# Reshaping a nanobody against a Fulvivirga HPt domain protein

The starting design is a nanobody that sits across helices and an adjoining loop of an HPt domain-containing protein from Fulvivirga.

Target sequence: MKQYTDLTYLQELTDNDEELIIQSLKRYFNSSSSQLQSLLKSTDEQDWEGIHNSAHSLFATTQIVGITDLAKALKDIQLLAREKRDFDQIEQDVKQANEIINHSYQEIQAHLDKLQNSQ

Starting design: QVQLVESGGGLVQAGGSLRLSCAASGSIFSIFFEGWYRQAPGKQRELVAAIFPDGDTVYADSVKGRFTISRDNAKNTVYLQMNSLKPGDTAVYYCNLPLLRGDRFRAYWGQGTQVTVSS

Backbone model:
Amino acid sequence: MKQYTDLTYLQELTDNDEELIIQSLKRYFNSSSSQLQSLLKSTDEQDWEGIHNSAHSLFATTQIVGITDLAKALKDIQLLAREKRDFDQIEQDVKQANEIINHSYQEIQAHLDKLQNSQ
Amino acid sequence: QVQLVESGGGLVQAGGSLRLSCAASGSIFSIFFEGWYRQAPGKQRELVAAIFPDGDTVYADSVKGRFTISRDNAKNTVYLQMNSLKPGDTAVYYCNLPLLRGDRFRAYWGQGTQVTVSS
């Protein structure tokens, strides 16, 4: 089964502190869902600045949980939105980001269940 | 090249206060948490406090109400205000900053600053 998240870097960043990992995963969910909704709304409205800013935020936020499969797509969205070109490609990359980020939530919930049950 | 510098430690009487500072030099991109940890002789390193980009904080139970973590974005500096200090707060205090290098976060630790609380 494809797994998009990699928590190795979060564990290193937190020195394996379980409470900090739990808080970080909860913040990933909240921040990424808000940023993804902003990206989707800006894309629907063809708001170039909103697309750029939301993709910029999502690029940083997805690194928290190691979703490297989105790095190129989110960087490309930022570039194309800044240059106001290739909207069809932006739509395709936004669809990919939406699918992968939503899948990551199942992975994150499984991690949270393990950490909170082993207290 | 990134360097972390902790300062503000020292010897203080019980009930006293100290303010620790952690500054990062070089090009940094902090979009995650910044934290303070401590390690007393013969004990495992433990989380003291962390602050997230949205301003939310995490504190160890043993320091809640006495310690305050804060961030000065203009100075790229994280502070730990320690009030009502107790001999049990004696430890080496370390800051931990997750810094973006390329497209991956890496954990960076300072060298530590000694805090000694005399009874």
């Amino acid at each position: 089964m494809k797994q998009y998240t990699d928590l190795t870097y979060l564990q290193e960043l937190t020195d394996n502190d379980e409470e900090l990992i739990i808080q970080s995963l909860k913040r990933y969910f909240n921040s990424s869902s808000s940023q993804l909704q902003s990206l989707l709304k800006s894309t629907d409205e063809q708001d170039w600045e909103g697309i750029h800013n939301s993709a910029h935020s999502l690029f940083a936020t997805t690194q928290i949980v190691g979703i490297t499969d989105l790095a190129k797509a989110l960087k490309d969205i930022q570039l194309l939105a800044r240059e106001k070109r290739d909207f069809d490609q932006i739509e395709q990359d936004v669809k990919q980001a939406n699918e992968i980020i939503n899948h990551s939530y199942q992975e994150i919930q499984a991690h949270l269940d393990k950490l909170q049950n082993s207290q | 090249q990134v360097q972390l510098v902790e300062s503000g430690g020292g010897l203080v009487q019980a009930g006293g206060s100290l303010r620790l500072s952690c500054a990062a030099s070089g090009s940094i991109f902090s979009i995650f948490f910044e934290g303070w940890y401590r390690q007393a002789p013969g004990k495992q390193r433990e989380l003291v406090a962390a602050i997230f980009p949205d301003g939310d904080t995490v504190y160890a139970d043993s320091v809640k109400g006495r310690f305050t973590i804060s961030r000065d974005n203009a100075k790229n500096t994280v502070y730990l205000q320690m009030n009502s200090l107790k001999p049990g707060d004696t430890a080496v205090y370390y800051c931990n900053l997750p810094l973006l290098r390329g497209d991956r976060f890496r954990a960076y630790w300072g060298q530590g600053t000694q805090v000694t609380v005399s009874s």

Numbering is sequential along each chain. The binder's three variable loops, CDR1 to CDR3, cover a nonpolar patch that includes target Leu13, Leu20 and Ile64. Salt bridges link framework Arg45 to target Asp15, and binder Asp54 and Asp56 to target Arg27.

All structures and outcomes here are a model's predictions, plausible but unverified by experiment. Each mutant is made from and compared with the running best, initially the starting design.

## Phe52 to Leu

Problem: In CDR2, Phe52 rests against target Leu20, Gln23 and Arg27. How does leucine compare?

Solution: The replacement is computed to be strongly unfavorable, and no reliable pose emerges. Leucine probably cannot cover the helix as the broad ring does.

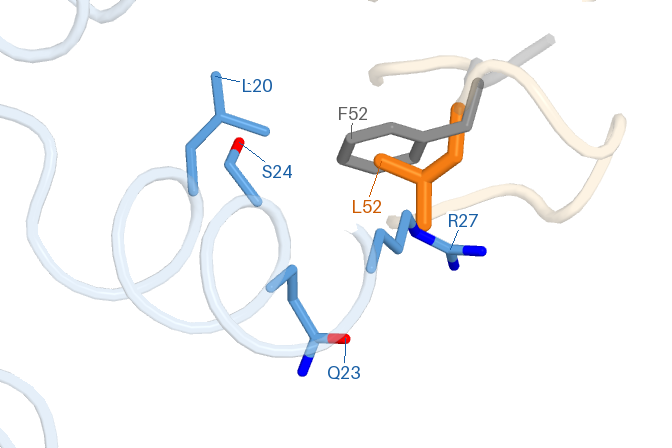
Phe52 to Leu, overlaid on the earlier pose, with the old side chain gray, the new one orange, and target Leu20, Gln23 and Arg27 blue. Dashes in these pictures mark polar contacts in a single prediction; the text follows the consensus of the predictions, so the two can differ.

## Pro98 to Tyr

Problem: Pro98 in CDR3 touches target Leu13. What happens with tyrosine?

Solution: The calculation heavily disfavors it and cannot place the binder with confidence. The ring may be too bulky here.

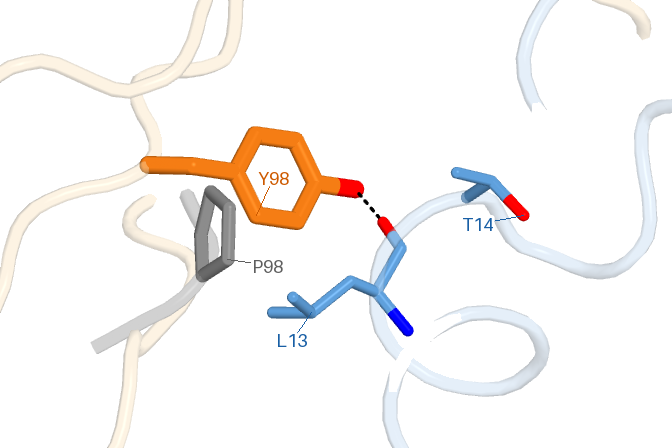
Pro98 to Tyr beside target Leu13 and Thr14.

## Ala50 to Pro, Phe52 to Ile, Asp54 to Asn

Problem: In CDR2, Ala50 touches target Leu20, Phe52 spans the same helix, and Asp54 pairs with target Arg27. What follows from replacing all three?

Solution: This mutant greatly underperforms in silico, and its pose is uncertain. A constrained backbone, a lost ring or a lost charge could each contribute.

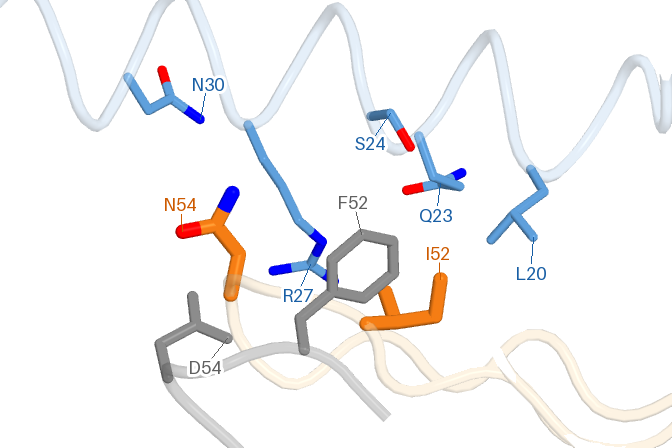
Phe52 to Ile and Asp54 to Asn, overlaid on the earlier pose, near target Leu20, Gln23 and Arg27.

## Phe32 to Arg, Phe52 to Met, Asp54 to Trp

Problem: Phe32 in CDR1 contacts target Leu10, Leu13, Ser24 and Ile64, while binder Phe52 and Asp54 meet target Arg27. How does this trio fare?

Solution: The predicted effect is strongly negative, with no dependable pose. Charge in a nonpolar patch is one possible cause, but the replacements cannot be separated.

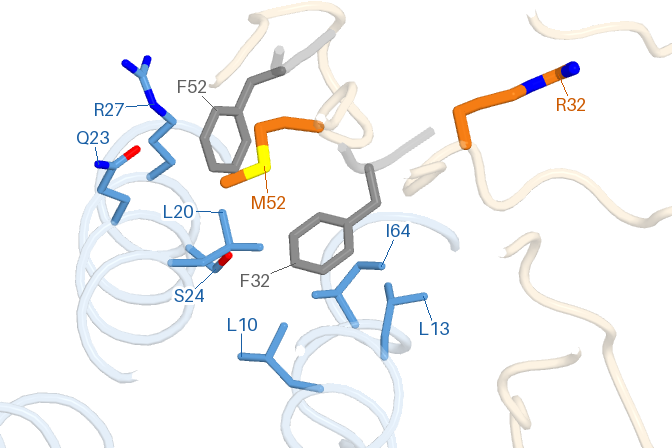
Phe52 to Met and Phe32 to Arg among target Leu13, Leu20, Arg27 and Ile64.

## Pro98 to Glu

Problem: What does glutamate do where binder Pro98 meets target Leu13?

Solution: It is predicted to be highly deleterious. The pose is unresolved, but as with tyrosine, size may be the obstacle, perhaps compounded by charge.

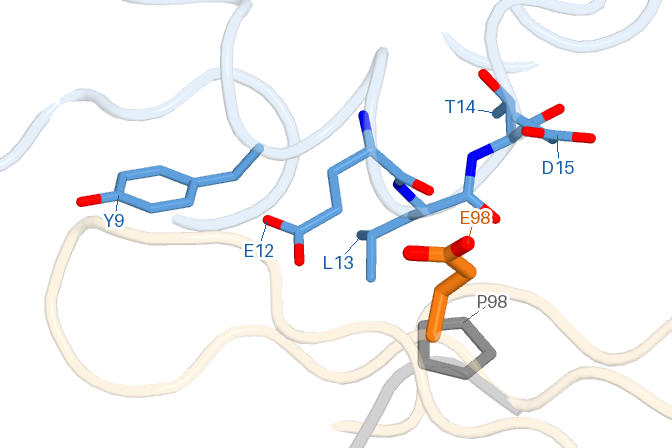
Pro98 to Glu, overlaid on the earlier pose, near target Glu12, Leu13 and Asp15.

## Phe105 to Met

Problem: Phe105 in CDR3 lies against target Leu13 and Gln63. How does flexible methionine compare?

Solution: The replacement is predicted to be about neutral, so the starting design remains the running best. Met105 touches target Tyr9, Gln63 and Ile64, while binder Phe32 and Val58 lose some contacts. Gains and losses plausibly cancel.

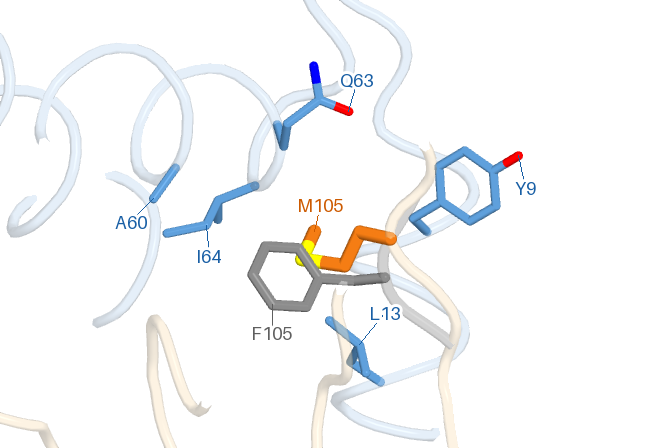
Phe105 to Met with target Tyr9, Leu13, Gln63 and Ile64.

## Leu100 to Phe

Problem: Leu100 in CDR3 has no consistent target contact. What happens with phenylalanine?

Solution: This mutant is strongly favored by the calculation and becomes the running best. Phe100 reaches target Phe59, Ala60 and Gln63, and framework Tyr37 gains packing against target Thr14. The larger ring likely covers surface that leucine leaves open.

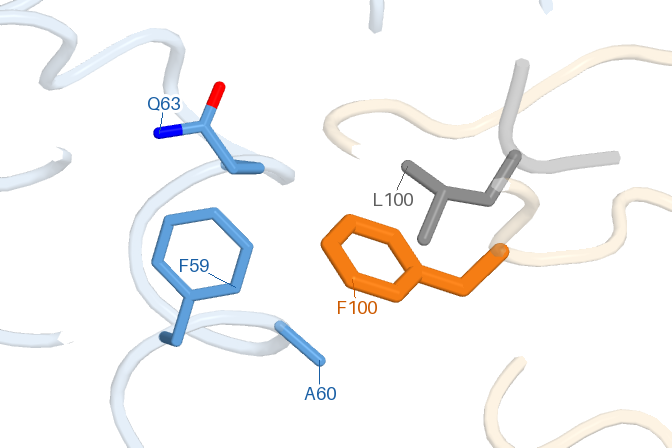
Leu100 to Phe beside target Phe59, Ala60 and Gln63.

## Pro98 to Val, Arg104 to Leu, Phe105 to Leu

Problem: In CDR3, Pro98 touches target Leu13, Arg104 hydrogen-bonds to target Tyr9, and Phe105 contacts target Leu13, Gln63 and Ile64. How do three aliphatic replacements fare?

Solution: The predicted effect is positive, and all three are carried forward. Val98 retains target Leu13, while Leu105 meets target Leu13 and Ile64. The backbone of binder residues 103 to 105 hydrogen-bonds to target Gln63 and Tyr9, although binder Phe32 loses target Leu10 and Leu13. The loop may fit better overall, but no single replacement can be credited.

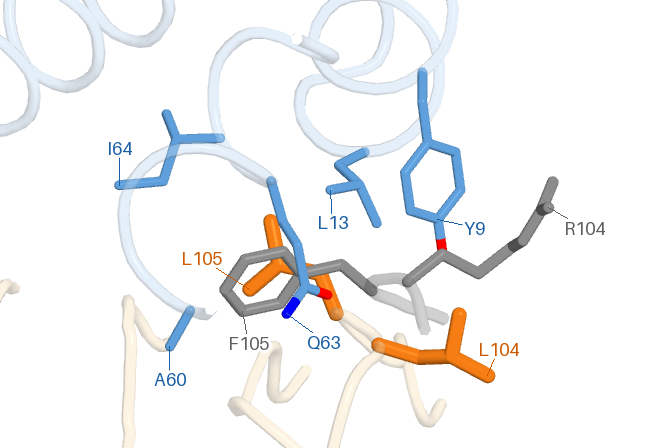
Phe105 to Leu and Arg104 to Leu near target Tyr9, Leu13, Gln63 and Ile64.

## Val98 to Met

Problem: Binder Val98 sits against target Leu13. What does a longer nonpolar chain do?

Solution: Methionine is computed to be very unfavorable, leaving no trustworthy pose. Together with tyrosine and glutamate, it suggests limited room here.

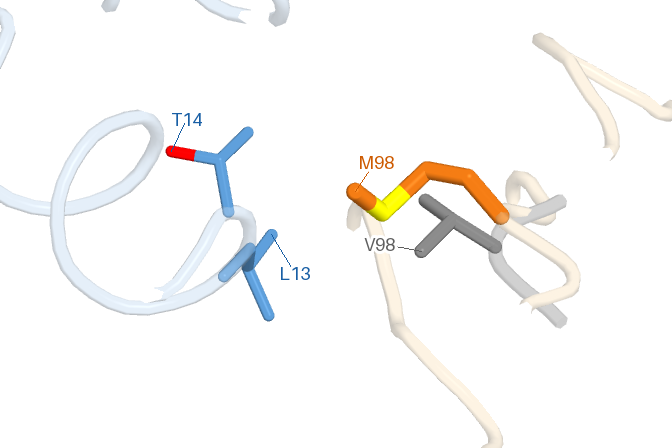
Val98 to Met beside target Leu13 and Thr14.

## Asp103 to Gly

Problem: Asp103 in CDR3 touches target Phe59, and its backbone hydrogen-bonds to target Gln63. What if its side chain is removed?

Solution: Glycine is predicted to be beneficial and joins the running best. It only grazes the target, and the loop's backbone bonds to target Gln63 disappear, though binder Tyr37 regains packing against target Thr14. These contacts do not readily explain the gain.

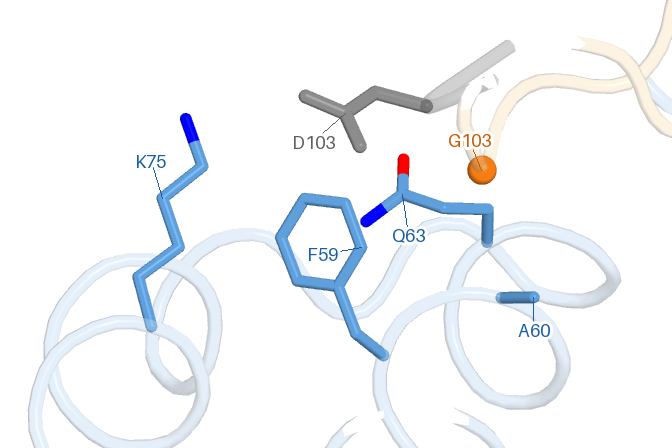
Asp103 to Gly near target Phe59, Ala60 and Gln63.

## Phe32 to Ile, Leu105 to Tyr

Problem: Binder Phe32 touches target Ser24 and Ile64, and binder Leu105 touches target Leu13 and Ile64. What if one loses a ring and the other gains one?

Solution: The pair underperforms in silico by a wide margin. Tyr105 adds contacts, including a hydrogen bond to the backbone of target Ala60, but Ile32 scarcely reaches target Ile64. Lost packing at binder position 32 is a plausible cause, though not an isolated one.

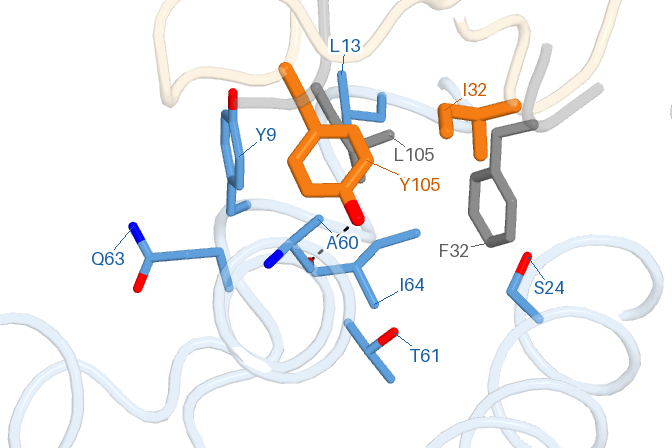
Leu105 to Tyr and Phe32 to Ile among target Tyr9, Ser24, Ala60 and Ile64.

## Val58 to Ser

Problem: Val58 in CDR2 leans on target Glu19, Leu20 and Gln23. How does a small polar residue compare?

Solution: Serine is strongly disfavored by the calculation. It hydrogen-bonds to target Glu19 but loses the other two neighbors, suggesting that nonpolar coverage matters more than the new bond.

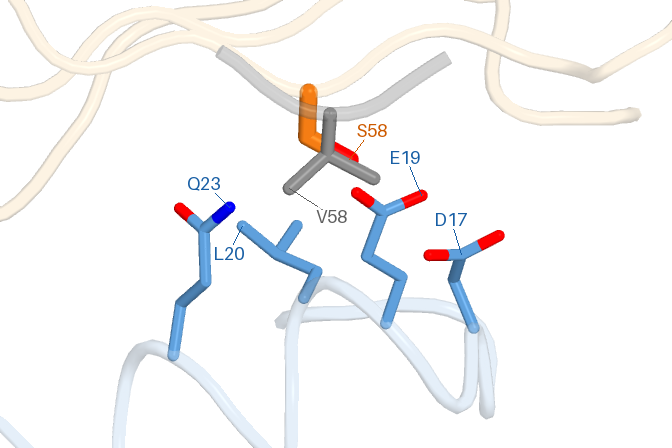
Val58 to Ser beside target Glu19, Leu20 and Gln23.

## Phe29 to Ser, Asp56 to Gly

Problem: Phe29 in CDR1 now lacks a consistent target contact, while Asp56 in CDR2 forms a salt bridge with target Arg27. What follows from shrinking both?

Solution: The mutant outperforms the running best in silico and takes its place. Ser29 makes no lasting contact and Gly56 merely brushes target Arg27, but binder Phe52 gains target Ser24. CDR2 may settle more closely, though either replacement could be responsible.

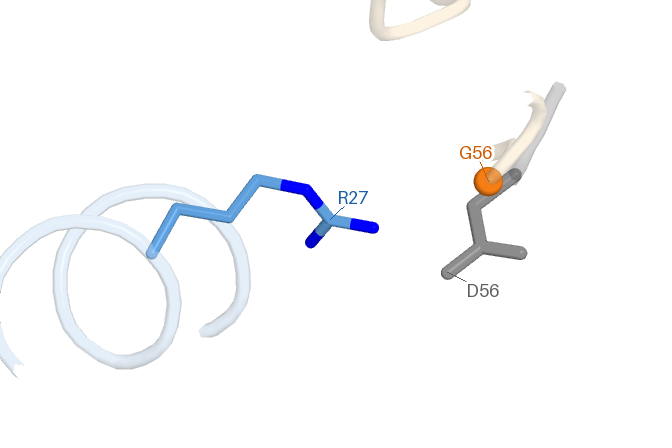
Asp56 to Gly near target Arg27.

## Phe32 to Asn

Problem: Binder Phe32 spans target Ser24 and Ile64. What does an amide do there?

Solution: The predicted effect is large and negative. Asn32 hardly meets target Ile64, and binder Phe52 and Phe100 lose target Ser24 and Ile64, respectively. The ring probably fills space between the helices and supports neighboring contacts.

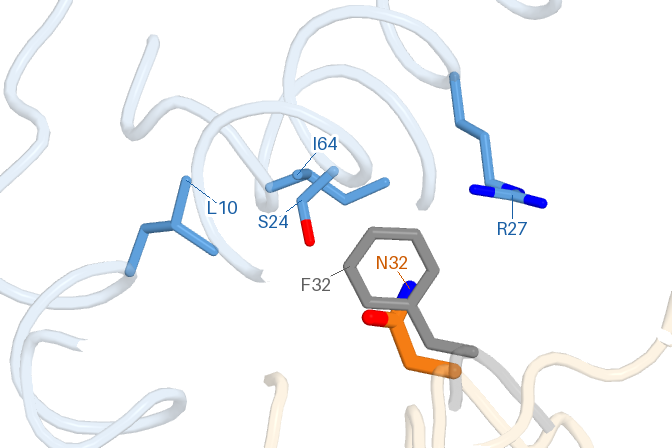
Phe32 to Asn among target Leu10, Ser24 and Ile64.

## Phe32 to Leu, Phe52 to Tyr, Phe100 to Tyr

Problem: Binder Phe32 touches target Ser24 and Ile64, Phe52 covers the target's Leu20 to Arg27 stretch, and Phe100 meets target Ala60 and Ile64. How do these conservative replacements fare?

Solution: Together they are predicted to be severely deleterious. Both tyrosines hydrogen-bond to the target backbone, but Leu32 loses target Ser24 and Tyr100 loses target Ile64. The bonds may not repay the lost packing and the cost of stripping water from the hydroxyls.

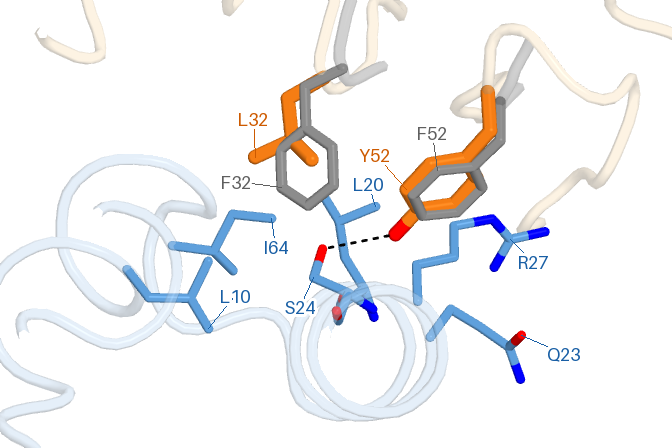
Phe52 to Tyr and Phe32 to Leu near target Leu20, Ser24, Arg27 and Ile64.

## Phe33 to Leu, Ala107 to Ile

Problem: Phe33 in CDR1 rests on target Thr14 and Leu20, while Ala107 in CDR3 just skims target Leu13. What if the first shrinks and the second grows?

Solution: The pair is computed to be unfavorable and is not kept. Ile107 reaches target Leu13, but target Thr14 loses its packing with binder position 33 and its backbone hydrogen bond to binder Tyr37. Those losses may outweigh the gain.

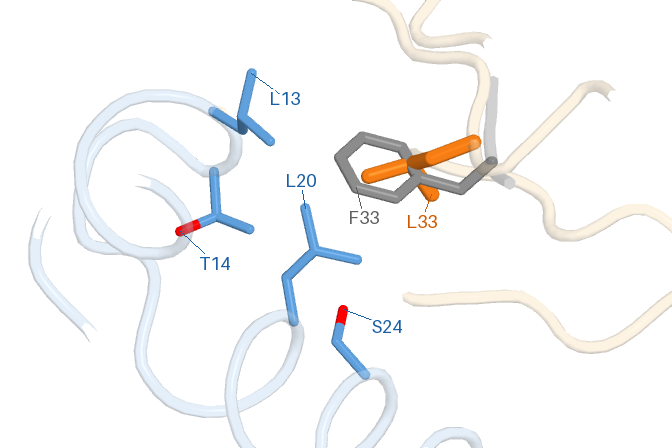
Phe33 to Leu beside target Leu13, Thr14 and Leu20.

## The final design and what the target wants

The overall best is the mutant that adds Phe29 to Ser and Asp56 to Gly. It also carries Val98, Phe100, Gly103, Leu104 and Leu105, and far outperforms the starting design in silico.

Final design: QVQLVESGGGLVQAGGSLRLSCAASGSISSIFFEGWYRQAPGKQRELVAAIFPDGGTVYADSVKGRFTISRDNAKNTVYLQMNSLKPGDTAVYYCNLVLFRGGLLRAYWGQGTQVTVSS

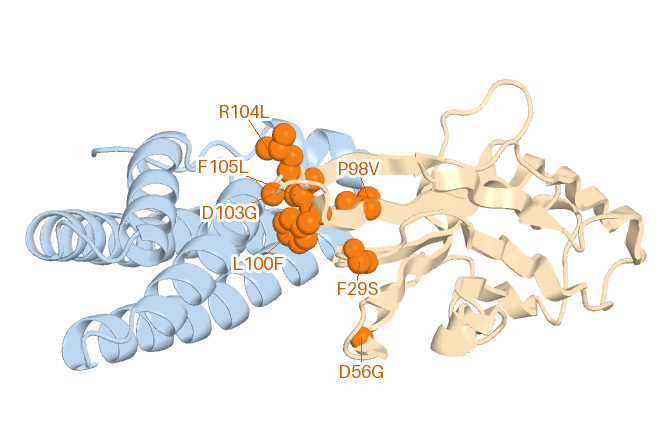
The final complex, with the target pale blue, the binder pale orange, and side chains that differ from the start as orange spheres.

The predictions favor phenylalanine at binder positions 32, 52 and 100, and possibly 33, covering the target's helices around Leu20, Ser24, Ala60 and Ile64. They favor nonpolar valine at binder position 58 and a compact residue at 98, while 105 accepts several nonpolar side chains. Polar links persist from binder Tyr37, Arg45 and Asp54 to target Thr14, Asp15 and Arg27, respectively, though none is tested alone. The binder's aspartates at 56 and 103 appear dispensable, with glycine favored at 103.

The calculations argue against long side chains at binder position 98, removing the rings at 32 or 52, and trading nonpolar packing for an extra hydrogen bond.